# Designing a minibinder for 3203_t:CDS:1

The target is 3203_t:CDS:1, from Glomeromycetes.

Target sequence: MMVPQIEHPKSDISVTIVIPSNPIVGKLLTFIYKIMNGSSSATKINVTVEVNESFVFSGYKQTHFYVQPFSTYYFKVNCFPLTSGKVKLPKVKITRIKETDGTEQEEIKITAPGYKESYDDEWYMIFIRPRKELHNELYSI

Starting binder: QSVHGGEVFVRVYDNGKVLYFIPDNERPPFQELLEELLEIIERKAEDNEELAEKIQKMLREVMKKAYKNGDPVDALEKFLKIVKKMAQ

Backbone model:
């Protein structure tokens, strides 16, 4: 049996986003960035939340933390959707910080399991439900 | 240690310092203001959809400006007062 070709790991840090279900205008929405450290060393991570006109963010715009060896850090982004409809998903810049000189390294790619890659050059989209369902549609004849 | 969890709000500028949006302890009062505003917008949309859409667009601009130059909670509170006058 042929041994599978070894693929080069892109990095020993991988990031996936957990997108909350049923987002509603004006209701607190929490995105979870799972930052997994596949190395034997604690890794310092910088996170910057990009502004998005469809949301108001709570918490850090920029912060940093360590991810322990072989561990996952759950970074939460709390926000309020301002409008209903199809809007761009909030984007977060995640970089490794080199301990020796404090420099930011290249941006780490974020993947969204279960979401289709966009065929546009846009980031992922999310649908925000309105605050109030149209009650009268139940009684329309 | 969490500066955002204390009684003192720390605001840092986007010039190499740690920045944050709405502090954790201000999230509940912000949500209350936002829900009140959104209810007004929804009611206005029933009889003046154009004005409701205008208010919605103004909200986004007010929040965008507040991130750069101000306090989002204070900005929303002031905006809510204006919207109440517009919706009378």

Every structure and binding outcome here is a computed prediction, and none is a measurement.

## The face of helix 1

Q: Is the binder variant with L to Y at position 38 and E to D at position 42 a gain or a loss for binding?

A: A predicted gain, and it becomes the current lead. On helix 1, Y38 keeps leucine's contacts with target V25 and R131, adds G26, and hydrogen bonds to the backbone of target L82, a role binder Q56 gives up. D42 preserves the salt bridge to target R131, which binder E35 now joins. Tyrosine's reach and hydroxyl may help, but the mutations arrive together, so neither can claim the credit.

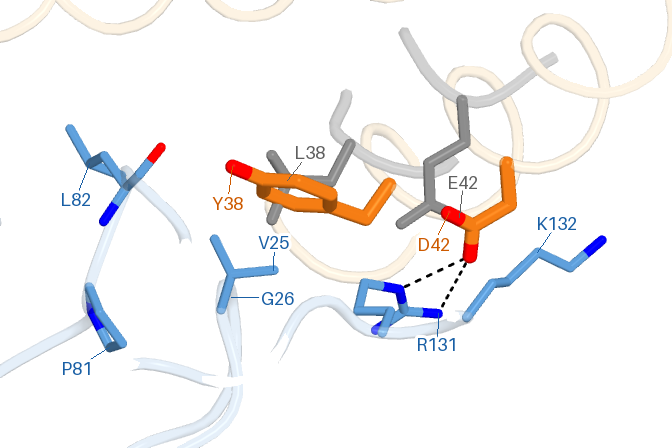
L to Y at position 38 and E to D at position 42 near target V25, G26, L82 and R131, with old side chains gray, new ones orange and target residues blue. Each close-up shows one of several predicted models, with close polar atoms joined by dashes; only those that persist from model to model count as bonds in the text.

Q: Does Q to H at position 31 enhance affinity over the current lead?

A: No, predicted affinity is greatly diminished. Q31, on helix 1, rests against target F80, whereas the histidine variant cannot be placed on the target with confidence. A short, rigid ring may fit worse than flexible glutamine, though there are no reliable contacts to confirm that.

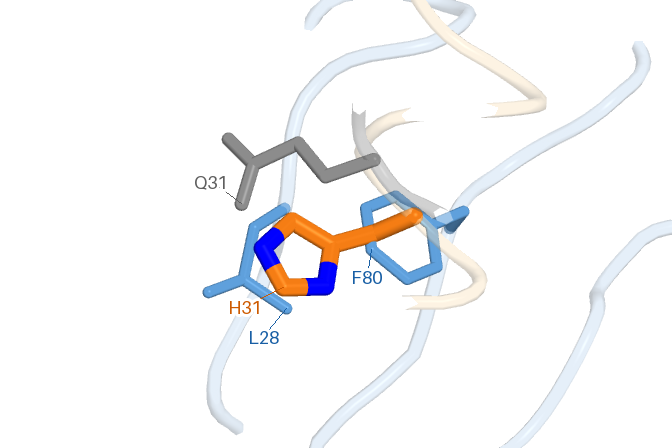
Q to H at position 31, overlaid on the earlier pose beside target L28 and F80.

Q: Would you expect D to S at position 24 and E to I at position 35 to destabilise the complex?

A: Yes, the prediction is a much less stable complex, with no dependable binding arrangement. In the current lead, D24 only grazes target S58 and G59, while E35 forms salt bridges with target K27 and R131. Isoleucine cannot pair with those positive charges, a plausible cost, although the serine may contribute too.

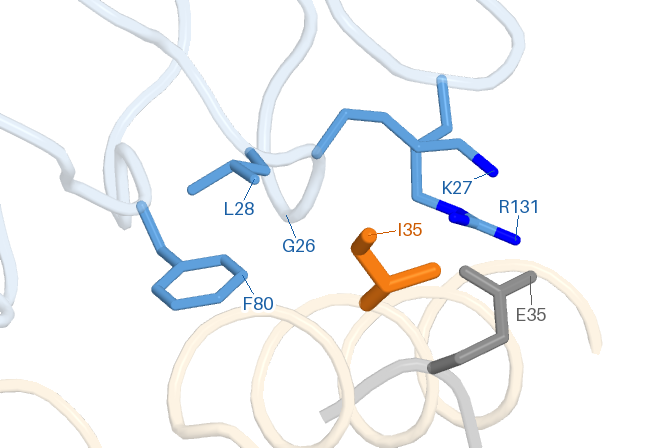
E to I at position 35, overlaid on the earlier pose near target K27, F80 and R131.

Q: Does binding gain or lose from Q to F at position 31 with D to Q at position 42?

A: It is predicted to lose heavily. F31 reaches beyond target F80 to L28, V56 and S58, but the binder shifts, and its R27 loses a hydrogen bond to target S58 and contact with N78 and F80. Neutral Q42 also gives up the salt bridge to target R131. The added packing seems a poor trade.

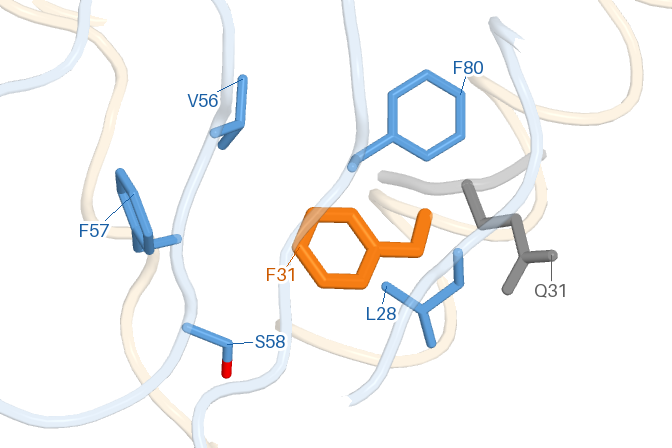
Q to F at position 31 among target L28, V56, S58 and F80.

Q: Is affinity enhanced by Q to H at position 1 and Y to E at position 38?

A: No, computed affinity falls sharply. Position 1, in the loop, hardly engages the target in either form. E38 leaves tyrosine's site at target V25, G26 and R131 for K27, F80 and the L28 backbone. The binder moves, and its I22 loses hydrogen bonds to target F57, S58 and G59, suggesting that a local change can unsettle distant contacts.

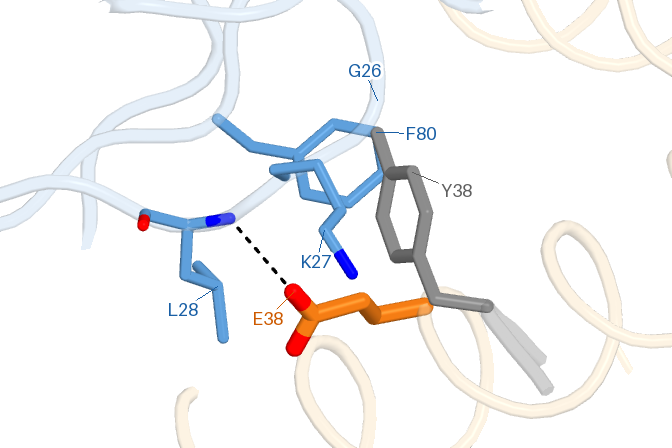
Y to E at position 38 near target K27, L28 and F80, with the binders overlaid.

## Helix 2 and its neighbours

Q: Would Y to P at position 67 destabilise the complex?

A: Yes, the modelled complex is destabilised. Y67, on helix 2, lies against target V56 and hydrogen bonds to the F57 backbone. Proline makes no lasting contact. It cannot donate a hydrogen bond and may also distort the helix.

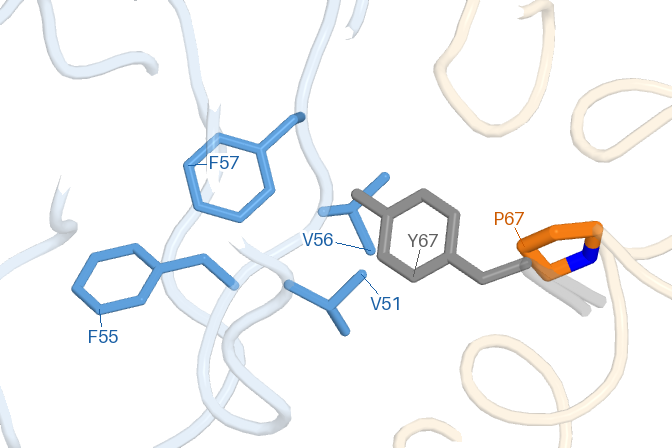
Y to P at position 67 beside target V51, F55, V56 and F57.

Q: Is L to F at position 34 with R to E at position 60 a gain or a loss?

A: A large predicted loss. On helix 1, F34 keeps target G26 and F80 and adds L82, while position 60 on helix 2 moves from target L82 to T83. The binder shifts, and its Y67 loses the hydrogen bond to target F57. The bulkier ring, the reversed charge or both could be responsible.

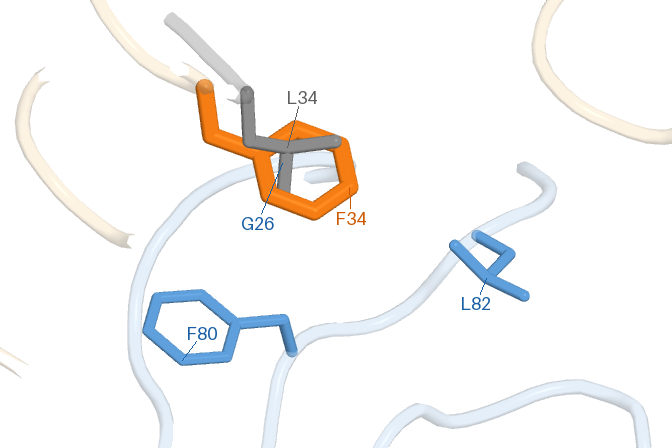
L to F at position 34 beside target G26, F80 and L82.

Q: Does Y to Q at position 67 give higher affinity than the current lead?

A: Yes, predicted affinity is enhanced, and this variant becomes the current lead. Q67 retains the contact with target V56 and the hydrogen bond to F57, and adds packing on V51 and hydrogen bonds to the F55 backbone and K61. A flexible amide appears well suited to this exposed target backbone. Binder F21 also picks up target V51, although binder I22 loses its backbone bond with target F57.

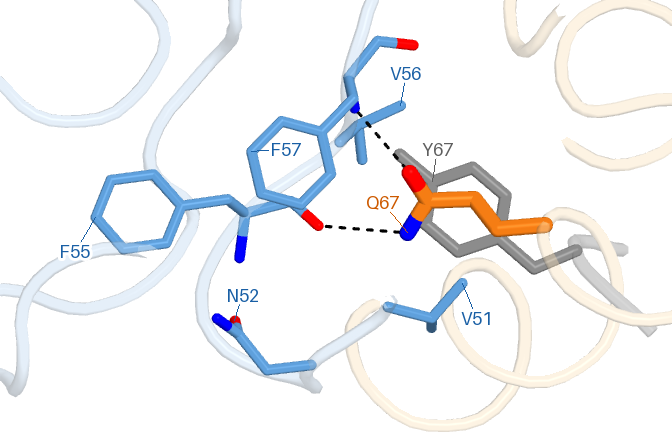
Y to Q at position 67 beside target V51, F55, V56 and F57.

## The binder's loop region

Q: Would you expect Y to D at position 13 and F to L at position 21 to destabilise the complex?

A: Yes, severe destabilisation is predicted. F21 nestles among target V49, V51, F57, Y60 and K61, with its backbone bonded to G59. L21 keeps only target F57, D13 loses tyrosine's contact with target H64, and the binder slides. Leucine probably underfills the site, though its effect is not isolated.

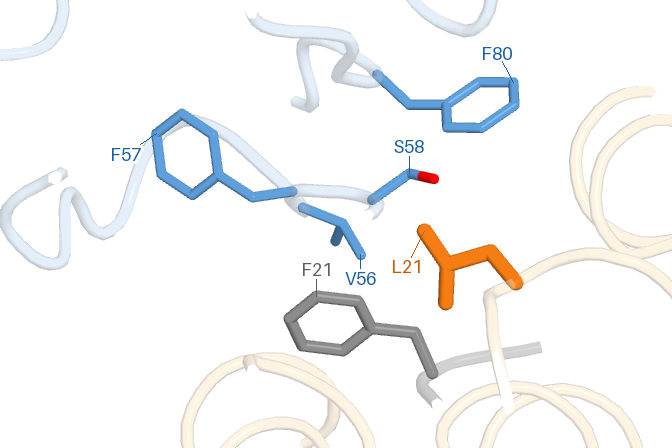
F to L at position 21 near target V56, F57, S58 and F80, with the binders overlaid.

Q: Do R to D at position 11 and I to S at position 22 add up to a gain or a loss?

A: A large loss, by the prediction. Position 11 has no persistent contact before or after. I22 lies against target S58 and uses its backbone to hydrogen bond with S58 and G59, whereas S22 disengages. Binder L19 and Y20 also lose contacts as the pose moves. Isoleucine's branched side chain may help hold the loop in shape for backbone pairing.

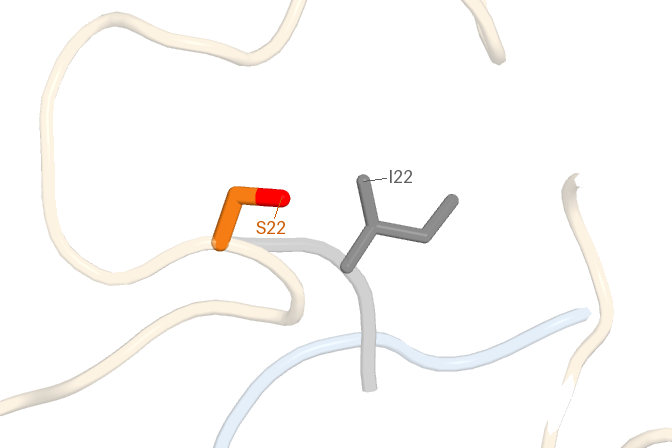
I to S at position 22, with the binders overlaid and no target residue near enough to draw.

Q: Does V to I at position 10 enhance affinity?

A: No, predicted affinity is comparable, and the current lead stays. Neither side chain at this loop position holds a contact with the target, so the extra carbon presumably has little to act on.

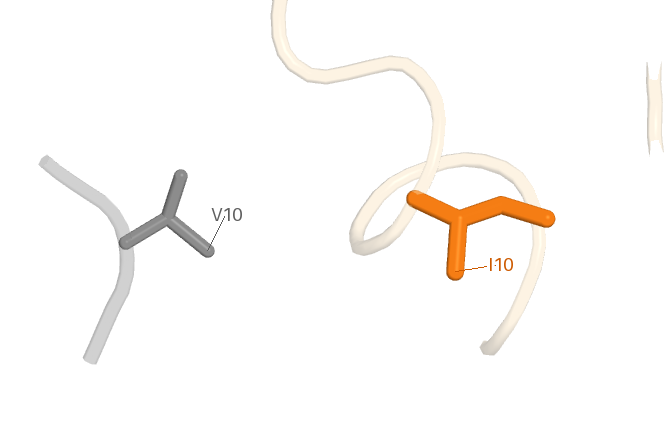
V to I at position 10, with the binders overlaid and no target residue near enough to draw.

## Across the loop and helices

Q: Would R to Q at position 11 with Y to I at position 38 destabilise the complex?

A: No, computed stability stays about the same, and the mutations are not kept. Q11 gains packing and hydrogen bonds with target H64. I38 holds target V25 and R131 but drops G26 and the bond to L82, which binder Q56 takes back. Binder E35 and D42 lose their salt bridges to target R131. Gains and losses seem to cancel.

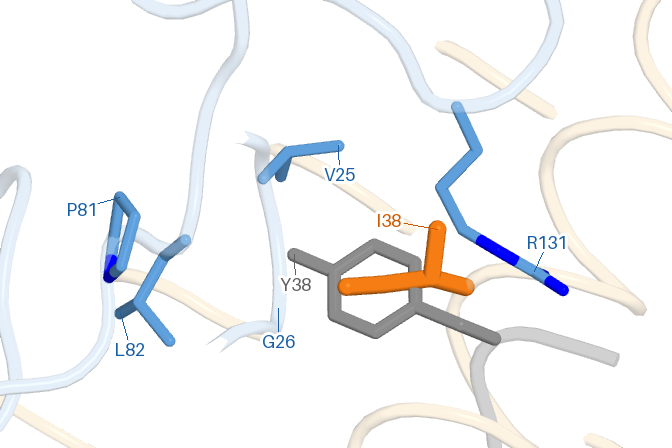
Y to I at position 38 near target V25, G26, L82 and R131.

Q: Is F to Y at position 21 with Q to R at position 31 a gain or a loss?

A: Seemingly neither: the prediction is a wash, so the current lead stands. Y21 keeps target V49, F57, G59 and K61, trading contact with V51 and Y60 for a hydrogen bond to the V49 backbone. R31 keeps target F80 and adds L28. Retaining an aromatic ring at 21 and a flexible polar chain at 31 may explain the tolerance.

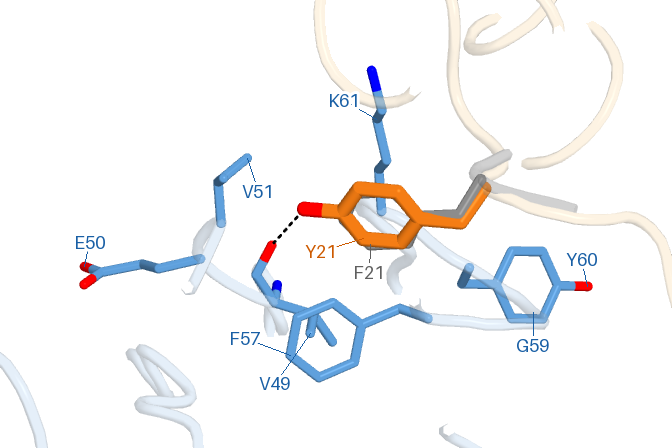
F to Y at position 21 among target V49, V51, F57, Y60 and K61.

Q: Does the variant with Y to D at position 38 and R to M at position 60 show enhanced affinity?

A: No, modelled affinity is diminished, and the binder docks differently. D38 only brushes target G26, K27 and L28, while position 60 goes from target E53 and L82 to the hydrophobic V25, F80 and L82. As with glutamate earlier, an acid at 38 may be a poor substitute for a nonpolar surface, but both variants carry another mutation.

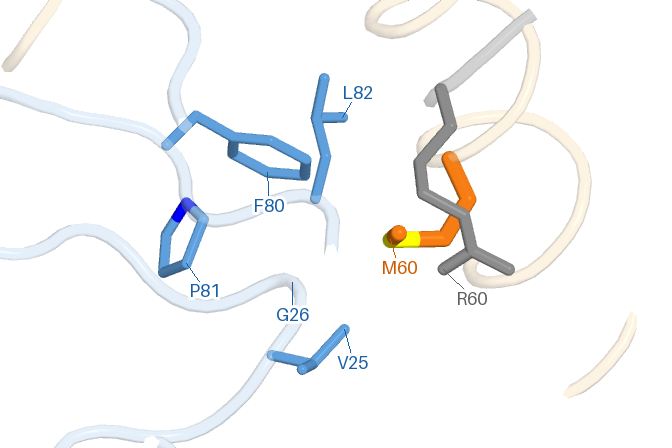
R to M at position 60 near target V25, F80 and L82, with the binders overlaid.

Q: Would you expect R to P at position 27 to destabilise the complex?

A: Yes, the expected loss of stability is large. R27 stretches from helix 1 across target L28, S58, N78 and F80, hydrogen bonding to S58. Proline scarcely reaches S58 and F80. Losing that long polar side chain is the likely cause, perhaps along with strain in the helix.

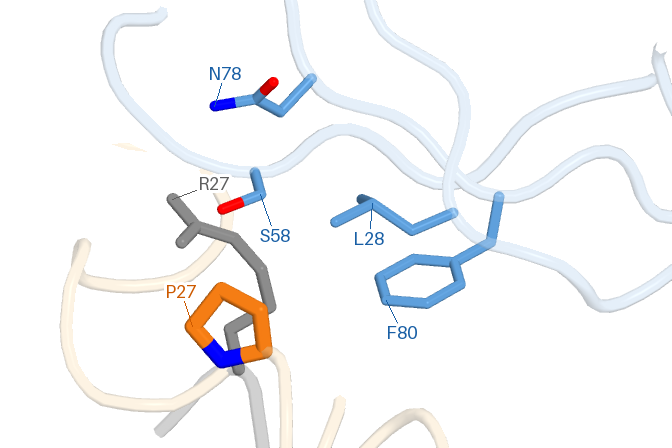
R to P at position 27 beside target L28, S58, N78 and F80.

Q: Does binding gain or lose from F to M at position 21 and I to T at position 22?

A: It suffers a large predicted loss. M21 only skims target V56, F57 and S58, and T22 gives up isoleucine's hold on S58 and G59. The binder moves, and its L19 and Y20 lose contacts with target G59, Y60 and K61. Again, the loop appears to depend on an aromatic ring with a hydrophobic neighbour.

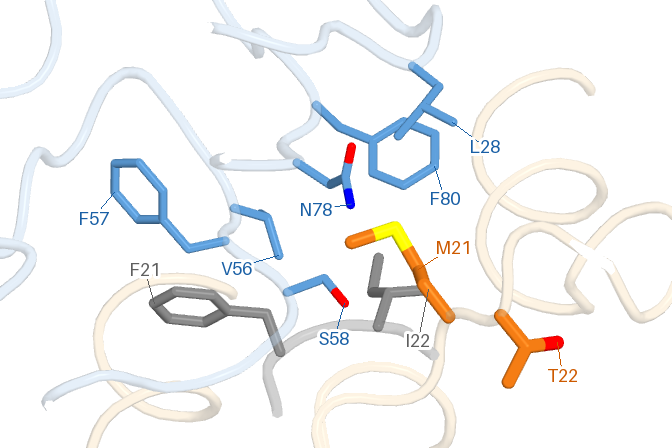
F to M at position 21 and I to T at position 22 near target V56, F57, S58 and F80, with the binders overlaid.

Q: Do V to L at position 3 and K to Y at position 64 enhance affinity?

A: Yes, predicted affinity is enhanced, making this the current lead. On helix 2, K64 touches only target E53, while Y64 spreads over V51, N52 and E53. Position 3, in the loop, has no lasting contact either way. The broad ring is the more visible explanation, although neither mutation is tested alone.

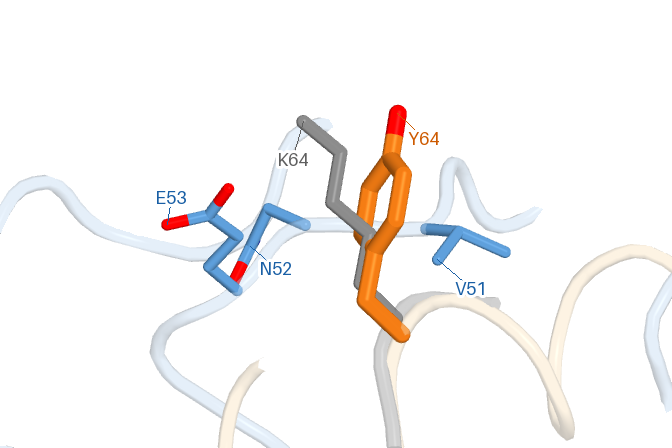
K to Y at position 64 beside target V51, N52 and E53.

## The whole interface

The best design overall carries V to L at position 3, L to Y at 38, E to D at 42, K to Y at 64 and Y to Q at 67. It is predicted to bind far better than the starting binder, with a confidently modelled interface.

Final binder: QSLHGGEVFVRVYDNGKVLYFIPDNERPPFQELLEELYEIIDRKAEDNEELAEKIQKMLREVMYKAQKNGDPVDALEKFLKIVKKMAQ

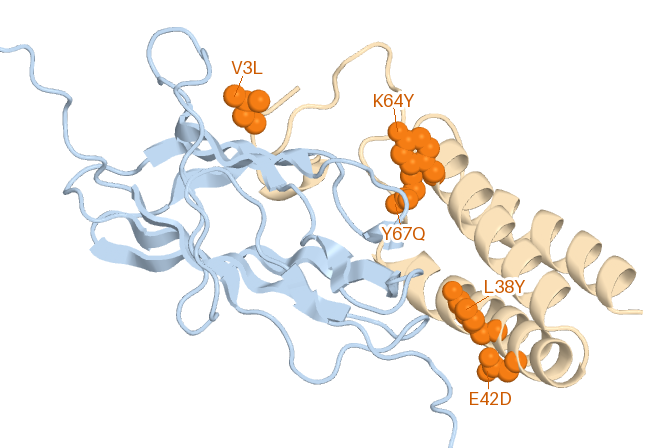
The final complex, with the target pale blue, the binder pale orange and side chains that differ from the start as orange spheres.

The predictions favor a binder whose loop, from L19 to I22, lays its backbone along target S58 to K61. They prefer an aromatic residue at binder position 21, either phenylalanine or tyrosine, with isoleucine beside it at 22.

On helix 1, they favor arginine at 27 and a flexible polar residue, glutamine or arginine, at 31. These surround target F80 together with the binder's hydrophobic F30 and L34. Acids at binder positions 35 and 42 complement target K27 and R131, while 38 suits tyrosine or a sizeable hydrophobic side chain.

On helix 2, binder L59, R60 and M63 cover target L82. Glutamine at 67 is favored for bonding to the target's backbone and is the only improvement traced to a single mutation. Tyrosine at 64 probably adds useful packing nearby.

The predictions argue against proline at 27 or 67 and histidine at 31. With less certainty, because the mutations come in pairs, they also disfavor phenylalanine at 31 or 34, acids at 38, removal of the acid at 35, nonaromatic residues at 21 and small polar ones at 22. Extra contact at one position seems worth little if it pulls the binder off its existing hydrogen bonds.